The target was the exodeoxyribonuclease 7 small subunit from Bacillales.

Target sequence: MDKIELLTDDQINALAFEQAIERLENIVDRLESGNVPLEIAIDLFQEGMKLAKRCHKKLENIELKIETLLEEDGEIIKKPFEYEELHKE

Starting nanobody, numbered sequentially along the chain: EVQLQASGGGLVQAGGSLRLSCAASRSILDFFVEGWYRQAPGKQRELVASIFSGGITNYPDSVKGRFAISRDNAENTVYLQMNSLKPEDTAVYYCNTQDRHLENFWGQGTQVTVSS

A model of the two together, with the target as the first chain:
């Protein structure tokens, strides 16, 4: 029986962000093909939900990291140009 | 089309080591994950090692620290080093690759028997 092997929770938790996104896209493409028995489609959807949660968590952590950096370097970011391109306006 | 040839099984005493090889018939550029599975009679097939295209590996607790998966991309071969073998590791071992379309390619099994 030619089966789709699902990732375990440990495997999902080990994936880098880019691999998790790639896997999620692959699952969506497979579900869109319409060639998947219902029982397997449910399993794929559940894996997709786990992957989406992991991706969301990684993005949330990146947003927090960026907000921390902006708070620490706020004045640096507020200076648009030190190279003085303003005299060319 | 991908063909996988698993080899390296055999009879070994408890505490011993074996190295399994899985040679692919051609260069495989789009594999997402490569893995080793095992199945003992009357049991479900279980994953015992996996390696992702980025080199990240994963193992269940039952073999963690004893088994190591690696690959040689130039030879299109995946290896499973099995150390500190126990009688409960006795099973038929299968290699598997899964591409980015979720298509699986399976090798023929190789028997590993661990005597006490």
């Amino acid at each position: 029986m030619d089966k789709i092997e699902l990732l375990t929770d440990d495997q999902i938790n080990a994936l880098a962000f880019e691999q998790a996104i790639e896997r999620l896209e692959n699952i969506v493409d497979r579900l869109e093909s319409g060639n998947v028995p219902l029982e397997i489609a449910i399993d794929l959807f559940q894996e997709g939900m786990k992957l989406a949660k992991r991706c969301h968590k990684k993005l949330e952590n990146i947003e927090l990291k960026i907000e921390t950096l902006l708070e620490e370097d706020g004045e640096i970011i507020k200076k648009p140009f030190e190279y003085e391109e303003l005299h060319k306006e | 089309e991908v063909q996988l040839q698993a080899s390296g099984g055999g009879l070994v005493q408890a505490g011993g080591s074996l190295r399994l090889s899985c040679a692919a018939s051609r260069s495989i550029l789009d594999f997402f994950v490569e893995g080793w599975y095992r199945q003992a009679p009357g049991k479900q097939r279980e994953l015992v090692a996996s390696i992702f295209s980025g080199g990240i590996t994963n193992y269940p607790d039952s073999v963690k620290g004893r088994f190591a998966i690696s690959r040689d991309n130039a030879e299109n071969t995946v290896y499973l080093q099995m150390n500190s073998l126990k009688p409960e590791d006795t099973a038929v071992y299968y290699c598997n690759t899964q591409d980015r379309h979720l298509e699986n390619f399976w090798g023929q099994g190789t028997q590993v028997t661990v005597s006490s």

All structures and binding outcomes here are predictions from modelled interfaces, and none was measured.

Trial 1 combined p.Asn58Lys, p.Leu102Thr and p.Asn104His. The binder's Asn58 had hydrogen-bonded to the backbone of target Asp10, and Asn104 to that of target Lys3. Leu102, in CDR3, had nestled among target Ile4, Arg23, Asn26, Ile27, Arg30 and Leu44. These changes greatly decreased predicted affinity and left no reliable pose. Threonine may have been too small and polar for that partly greasy pocket.

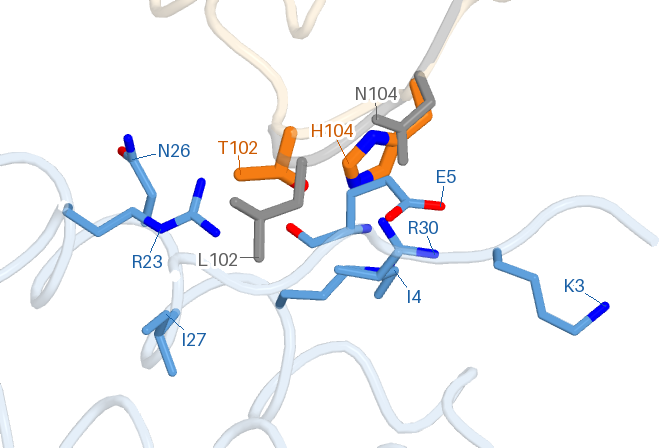
p.Leu102Thr and p.Asn104His overlaid on the earlier pose near target Lys3, Ile4 and Ile27, with old side chains gray, new ones orange and target residues blue. Dashes in these pictures mark polar contacts in a single prediction; the discussion ignores those that don't recur across predictions.

Trial 2 made p.Ser50Asn, p.Ser53Thr and p.Arg100Tyr. In CDR2, Ser50 had hydrogen-bonded to target Gln11 and Ser53 had grazed target Gln19, while CDR3's Arg100 had formed a salt bridge with target Glu22. The predicted result was a large loss relative to the starting design. The docking was uncertain, though tyrosine could not have replaced that charge pair.

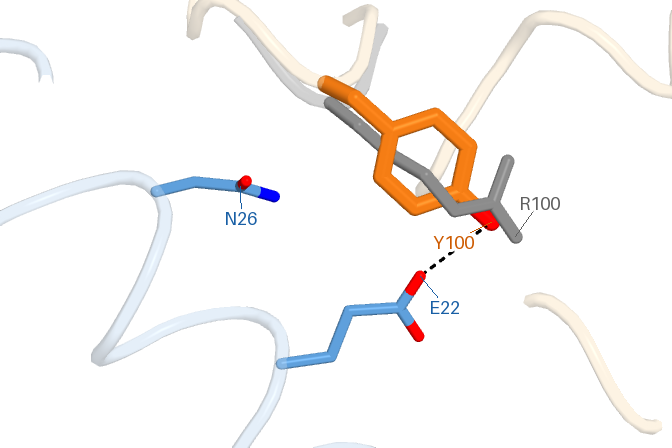
p.Arg100Tyr beside target Glu22 and Asn26.

Trial 3 paired p.Val33Phe with p.Gln98Lys. Val33 in CDR1 had only brushed target Gln11, whereas Gln98 in CDR3 had hydrogen-bonded to target Arg23 and the Glu5 backbone. With these in place, the binder was predicted to underperform the starting design badly. No dependable pose emerged, but lysine would have brought a positive charge near the target's arginine.

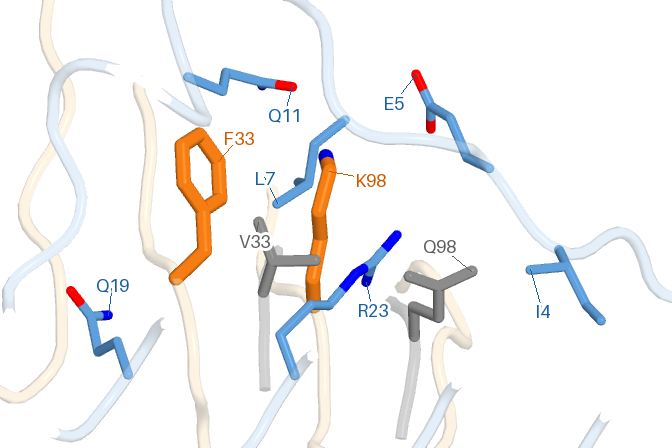
p.Gln98Lys and p.Val33Phe with target Glu5, Gln11 and Arg23.

Trial 4 tried p.Ser50Asn with p.Leu102Tyr, replacing the serine bonded to target Gln11 and the leucine in the pocket by target Ile27. The pair was predicted to be strongly affinity-reducing, and its placement was unresolved. Asparagine may have crowded the glutamine, or the pocket may have disfavored a hydroxyl.

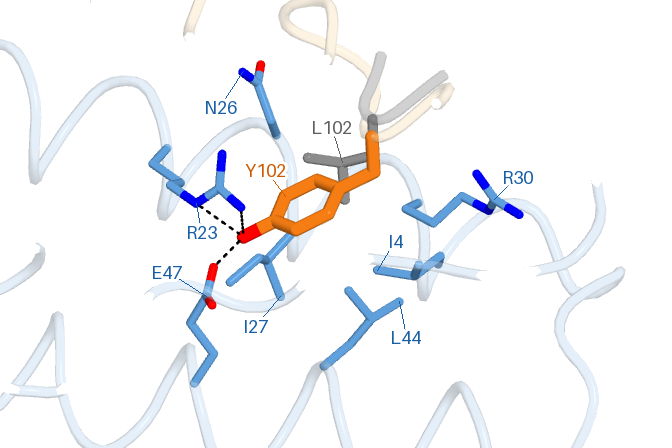
p.Leu102Tyr among target Ile4, Ile27, Leu44 and Glu47.

Trial 5 changed the same two contacts with p.Ser50His and p.Leu102Phe. Here the mutations sharply lowered predicted binding. Both introduced rings, and without a trustworthy pose either could have been responsible.

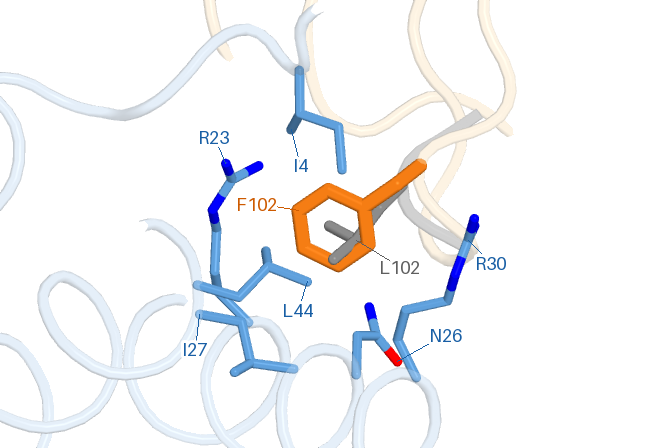
p.Leu102Phe among target Ile4, Arg23, Ile27 and Leu44.

Trial 6 combined p.Phe32Leu, p.Phe52Ile and p.Leu102Ile. Phe32 in CDR1 had rested on target Gln19, Glu22 and Arg23, Phe52 in CDR2 on target Leu7, Gln11 and Leu15, and Leu102 in its pocket. The variant was predicted to engage the target less strongly than the starting design did. Its pose was unclear, but the result suggested that hydrophobicity alone could not substitute for side-chain shape.

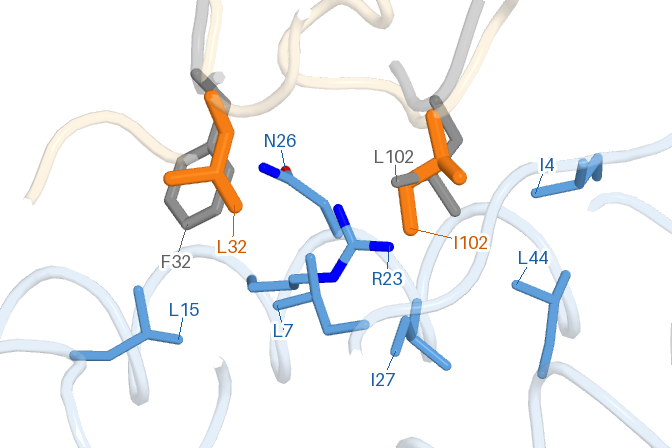
p.Leu102Ile and p.Phe32Leu with target Leu15, Arg23 and Ile27.

Trial 7 made p.Ser50Tyr and p.Gln98His, at the binder's hydrogen bonds to target Gln11, Glu5 and Arg23. The changes decreased predicted affinity by a wide margin, with no convincing docking. Rings may have fitted poorly where a small hydroxyl and a flexible amide had served.

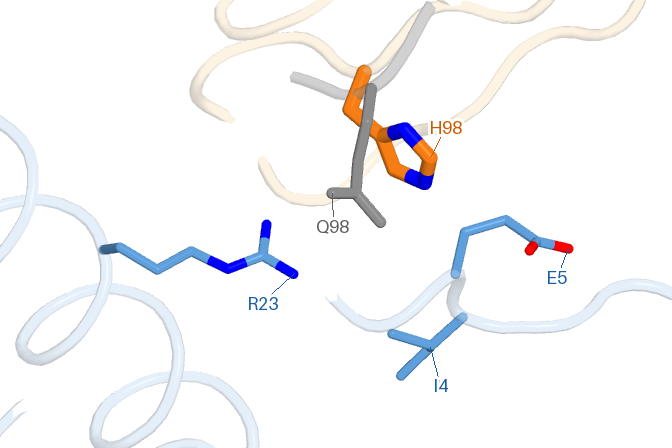
p.Gln98His overlaid on the earlier pose near target Ile4, Glu5 and Arg23.

Trial 8 paired p.Asn58Ser with p.Leu102Phe. Asn58 had lain against target Asp10 and Gln11, and Leu102 in the pocket by target Ile27. The predicted result was a gain, making this the best design so far. Ser58 kept the bond to the target's Asp10 backbone, and Ser50 now also pressed against target Gln11. Phe102 touched the same residues as leucine, perhaps filling the space better, although binder His101 and Glu103 lost their bonds to target Arg30. Since phenylalanine was acceptable here, histidine at 50 became the likelier culprit in trial 5.

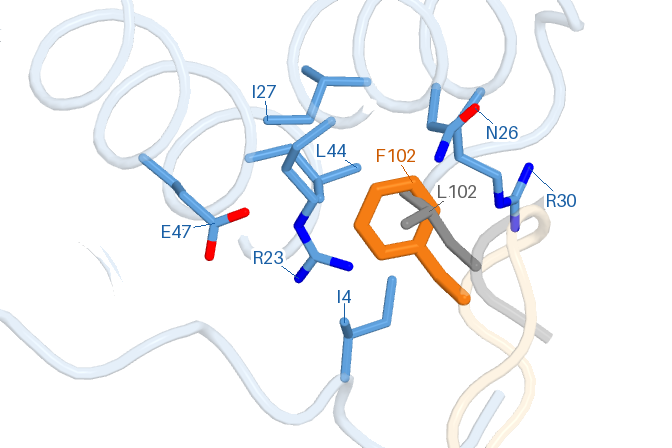
p.Leu102Phe surrounded by target Ile4, Arg23, Asn26, Ile27, Arg30 and Leu44.

Trial 9, built on that design, added p.Phe32Asp and p.Tyr59Arg. Phe32 had covered target Glu22 and Arg23, while Tyr59 in CDR2 had skimmed target Asp10. With these in place, the binder was predicted to fall far short of the best design so far. No firm pose was found, but aspartate gave up the ring's surface and may have repelled the target's Glu22.

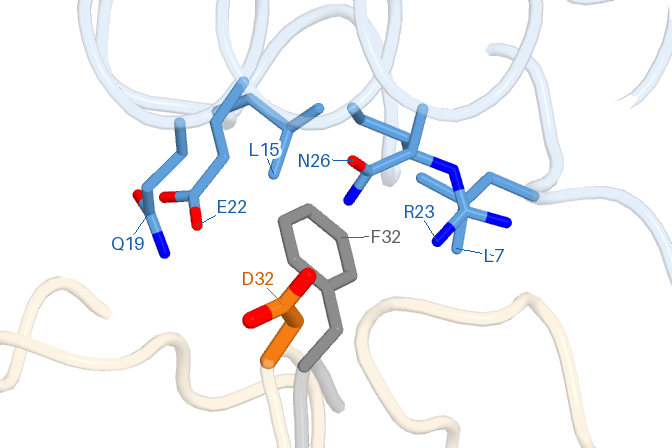
p.Phe32Asp near target Leu15, Glu22 and Arg23.

Trial 10 combined p.Gln98Glu and p.Phe102Ser, altering the amide bonded to target Glu5 and Arg23 and the ring in the neighboring pocket. The predicted effect was heavily affinity-reducing, and the binding mode was undetermined. Serine probably left the pocket mostly empty, and glutamate could not donate a hydrogen bond as glutamine can.

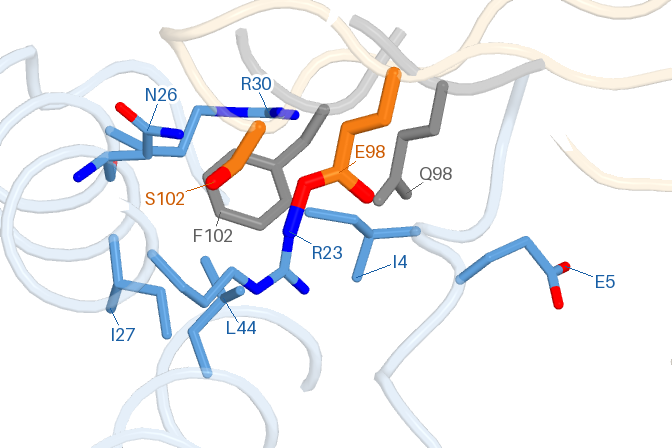
p.Phe102Ser and p.Gln98Glu with target Glu5, Arg23 and Ile27.

Trial 11 made p.Ser50Glu, p.Phe52Asn and p.Arg100Leu. Ser50 and Phe52 had both met target Gln11, Phe52 had also reached target Leu15, and Arg100 had only lightly touched target Asn26 in this design. Here predicted binding dropped steeply, with no credible pose. Adding a charge and removing a ring around the target's Gln11 offered a plausible explanation.

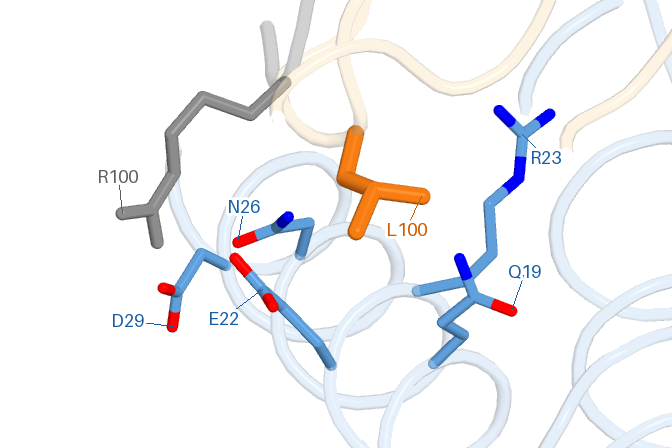
p.Arg100Leu near target Glu22, Asn26 and Asp29.

Trial 12 paired p.Phe32His with p.Tyr59Arg, again changing the ring over target Glu22 and Arg23 and the marginal contact with target Asp10. The variant was predicted to engage much less strongly than the best design so far, and could not be placed reliably. Histidine may have been too polar, but the arginine shared with trial 9 could have explained both losses.

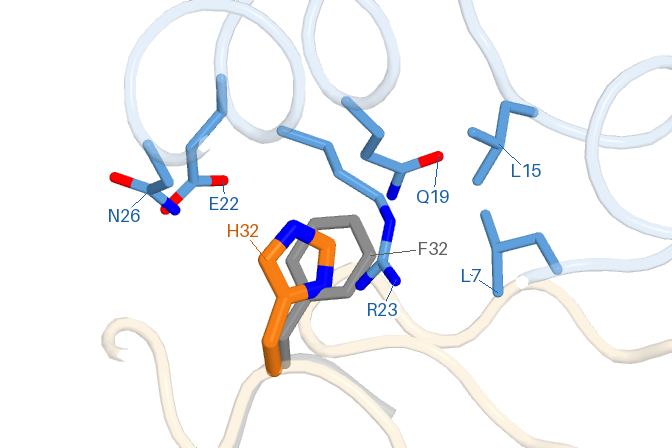
p.Phe32His near target Leu15, Glu22 and Arg23.

Trial 13 tried p.Ser53Val and p.Ser58Arg. Ser53 had sat at the edge of target Gln19, and Ser58 had bonded to the target's Asp10 backbone. The changes greatly decreased predicted affinity and left the pose in doubt. As with lysine in trial 1, a long cationic side chain may not have suited this close backbone contact, despite the nearby acid.

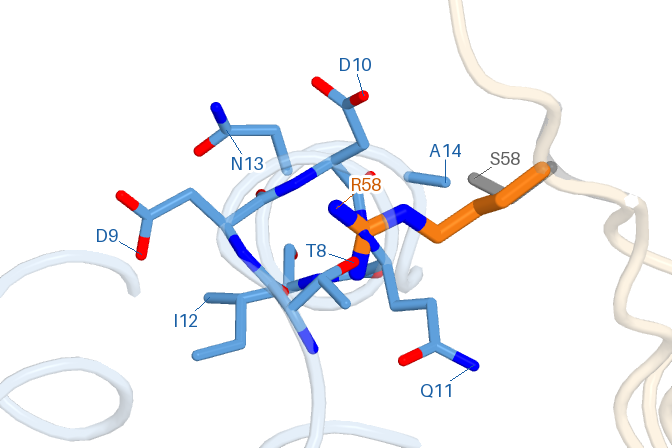
p.Ser58Arg overlaid on the earlier pose near target Asp9, Asp10 and Gln11.

Trial 14 combined p.Phe52Thr and p.Ser58Tyr. Phe52 had leaned on target Gln11 and Leu15, with Ser58 bonded to the target's Asp10 backbone. The predicted result was a loss relative to the best design so far. Thr52 found a hydrogen bond to target Gln19, and Tyr58 lay against target Asp10 and Gln11. These apparently did not repay the missing phenylalanine contacts, backbone bond and Ser50 packing.

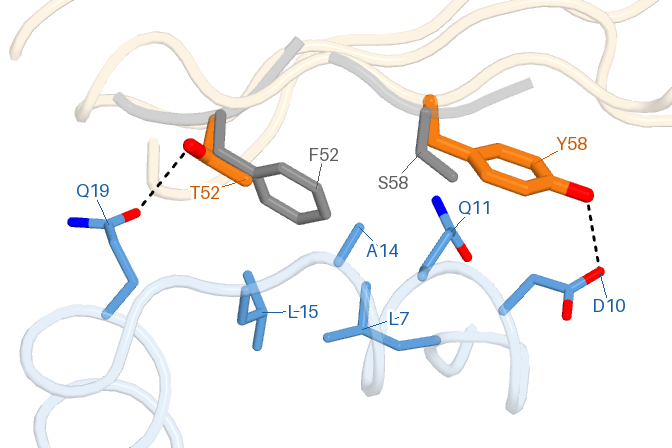
p.Ser58Tyr and p.Phe52Thr with target Asp10, Gln11, Leu15 and Gln19.

Trial 15 made p.Ile56Asn and p.His101Lys. Ile56 in CDR2 had touched target Ala14 and Ala16, while His101 in CDR3 had grazed target Arg30. With these in place, the binder was predicted to outperform the best design so far, and replaced it. Asn56 hydrogen-bonded to target Gln19 and the Ala14 backbone, and Phe32 gained contact with target Leu15. Lys101 remained peripheral. An amide plausibly suited the polar groups at this helix end, although the mutations were not tested separately.

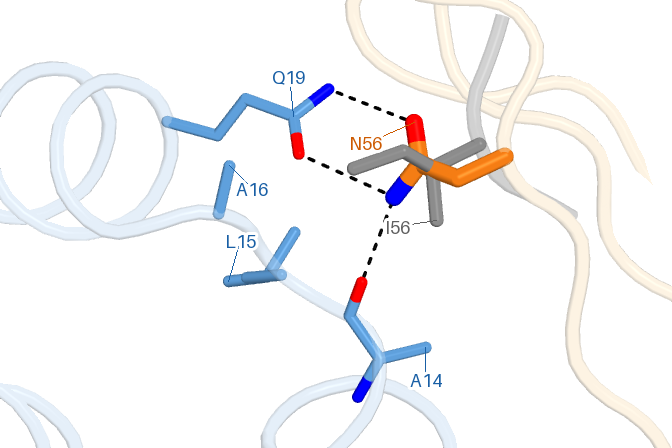
p.Ile56Asn beside target Ala14, Ala16 and Gln19.

Trial 16 added p.Phe32Leu and p.Gln98Glu to the new design. Phe32 had spanned target Leu15, Glu22 and Arg23, and Gln98 had linked target Glu5 and Arg23. The pair was predicted to be strongly affinity-reducing. Leu32 retained only the Arg23 contact, while Glu98 formed a salt bridge with that same target residue but lost the Glu5 backbone bond. The charge pair apparently could not offset those losses.

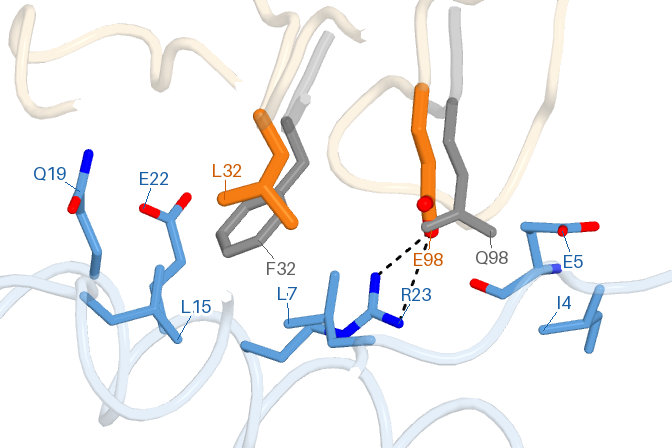
p.Phe32Leu and p.Gln98Glu with target Glu5, Leu15, Glu22 and Arg23.

Trial 17 combined p.Ile28Leu, p.Glu34Gln and p.Asn104Asp. Ile28 and Glu34 in CDR1 had made no lasting target contact, while Asn104 in CDR3 had rested against target Glu5. Here the mutations raised predicted binding, and all were carried forward. Asp104 added a hydrogen bond to the target's Glu5 backbone, and framework Tyr37 also settled against that residue. Aspartate is a good acceptor for a backbone NH, which may have helped. Leu28 and Gln34 stayed clear of the target, though indirect contributions remained possible.

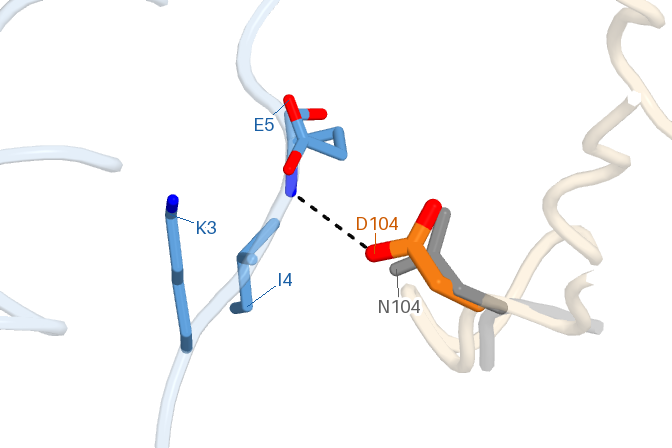
p.Asn104Asp beside target Lys3, Ile4 and Glu5.

Trial 18 paired p.Phe32Leu with p.Ser50Leu, replacing the ring across target Leu15, Glu22 and Arg23 and the hydroxyl bonded to target Gln11. The variant was predicted to engage far less strongly than the best design so far. Leu32 touched only target Glu22, and Leu50 met target Gln11 without a hydrogen bond. Binder Ser53 gained a bond to target Glu22, but Asn56 and Ser58 lost theirs to target Gln19 and Asp10, suggesting that CDR2 had shifted.

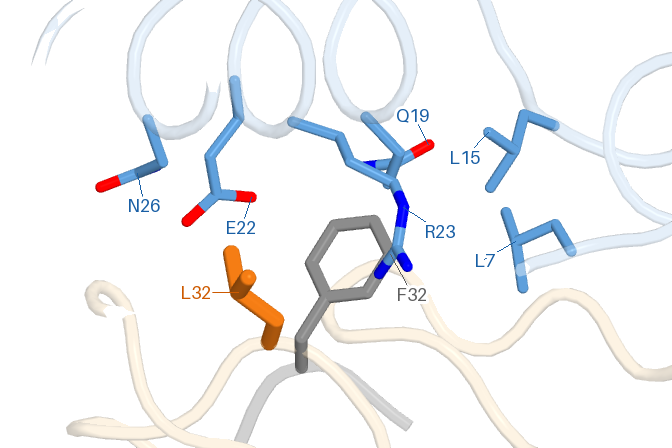
p.Phe32Leu near target Leu15, Glu22 and Arg23.

The overall best design came from trial 17 and was predicted to bind far better than the start. It carried p.Ile28Leu, p.Glu34Gln, p.Ile56Asn, p.Asn58Ser, p.His101Lys, p.Leu102Phe and p.Asn104Asp.

Final sequence: EVQLQASGGGLVQAGGSLRLSCAASRSLLDFFVQGWYRQAPGKQRELVASIFSGGNTSYPDSVKGRFAISRDNAENTVYLQMNSLKPEDTAVYYCNTQDRKFEDFWGQGTQVTVSS

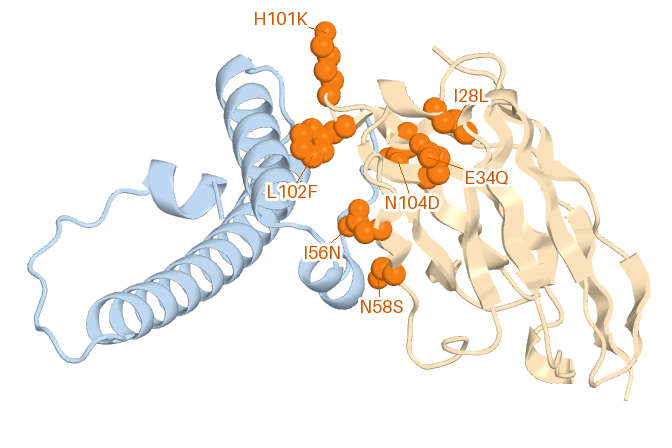
The final complex, with the target pale blue, the binder pale orange and side chains differing from the start as orange spheres.

Because mutations always came in groups, the preferences at individual positions remain inferences. The predictions favored a large hydrophobic side chain, phenylalanine in the best design, at binder position 102, in the pocket lined by target Ile4, Ile27 and Leu44. They also favored phenylalanines at 32 and 52, covering target Gln11, Leu15, Glu22 and Arg23.

Around those rings, the predictions favored compact polar residues: serines at binder positions 50 and 58 for target Gln11 and Asp10, and asparagine at 56 for target Ala14 and Gln19. Target Glu5 was held by binder Gln98 and Asp104 at its backbone, by a salt bridge from framework Arg45, and by packing from Tyr37 and Trp106. Binder Arg100 paired with target Glu22 in the final model.

The changes to avoid, on these predictions, were larger side chains at binder position 50, long or bulky ones at 58, small polar ones at 102, and replacements for Phe32, Phe52 or Gln98.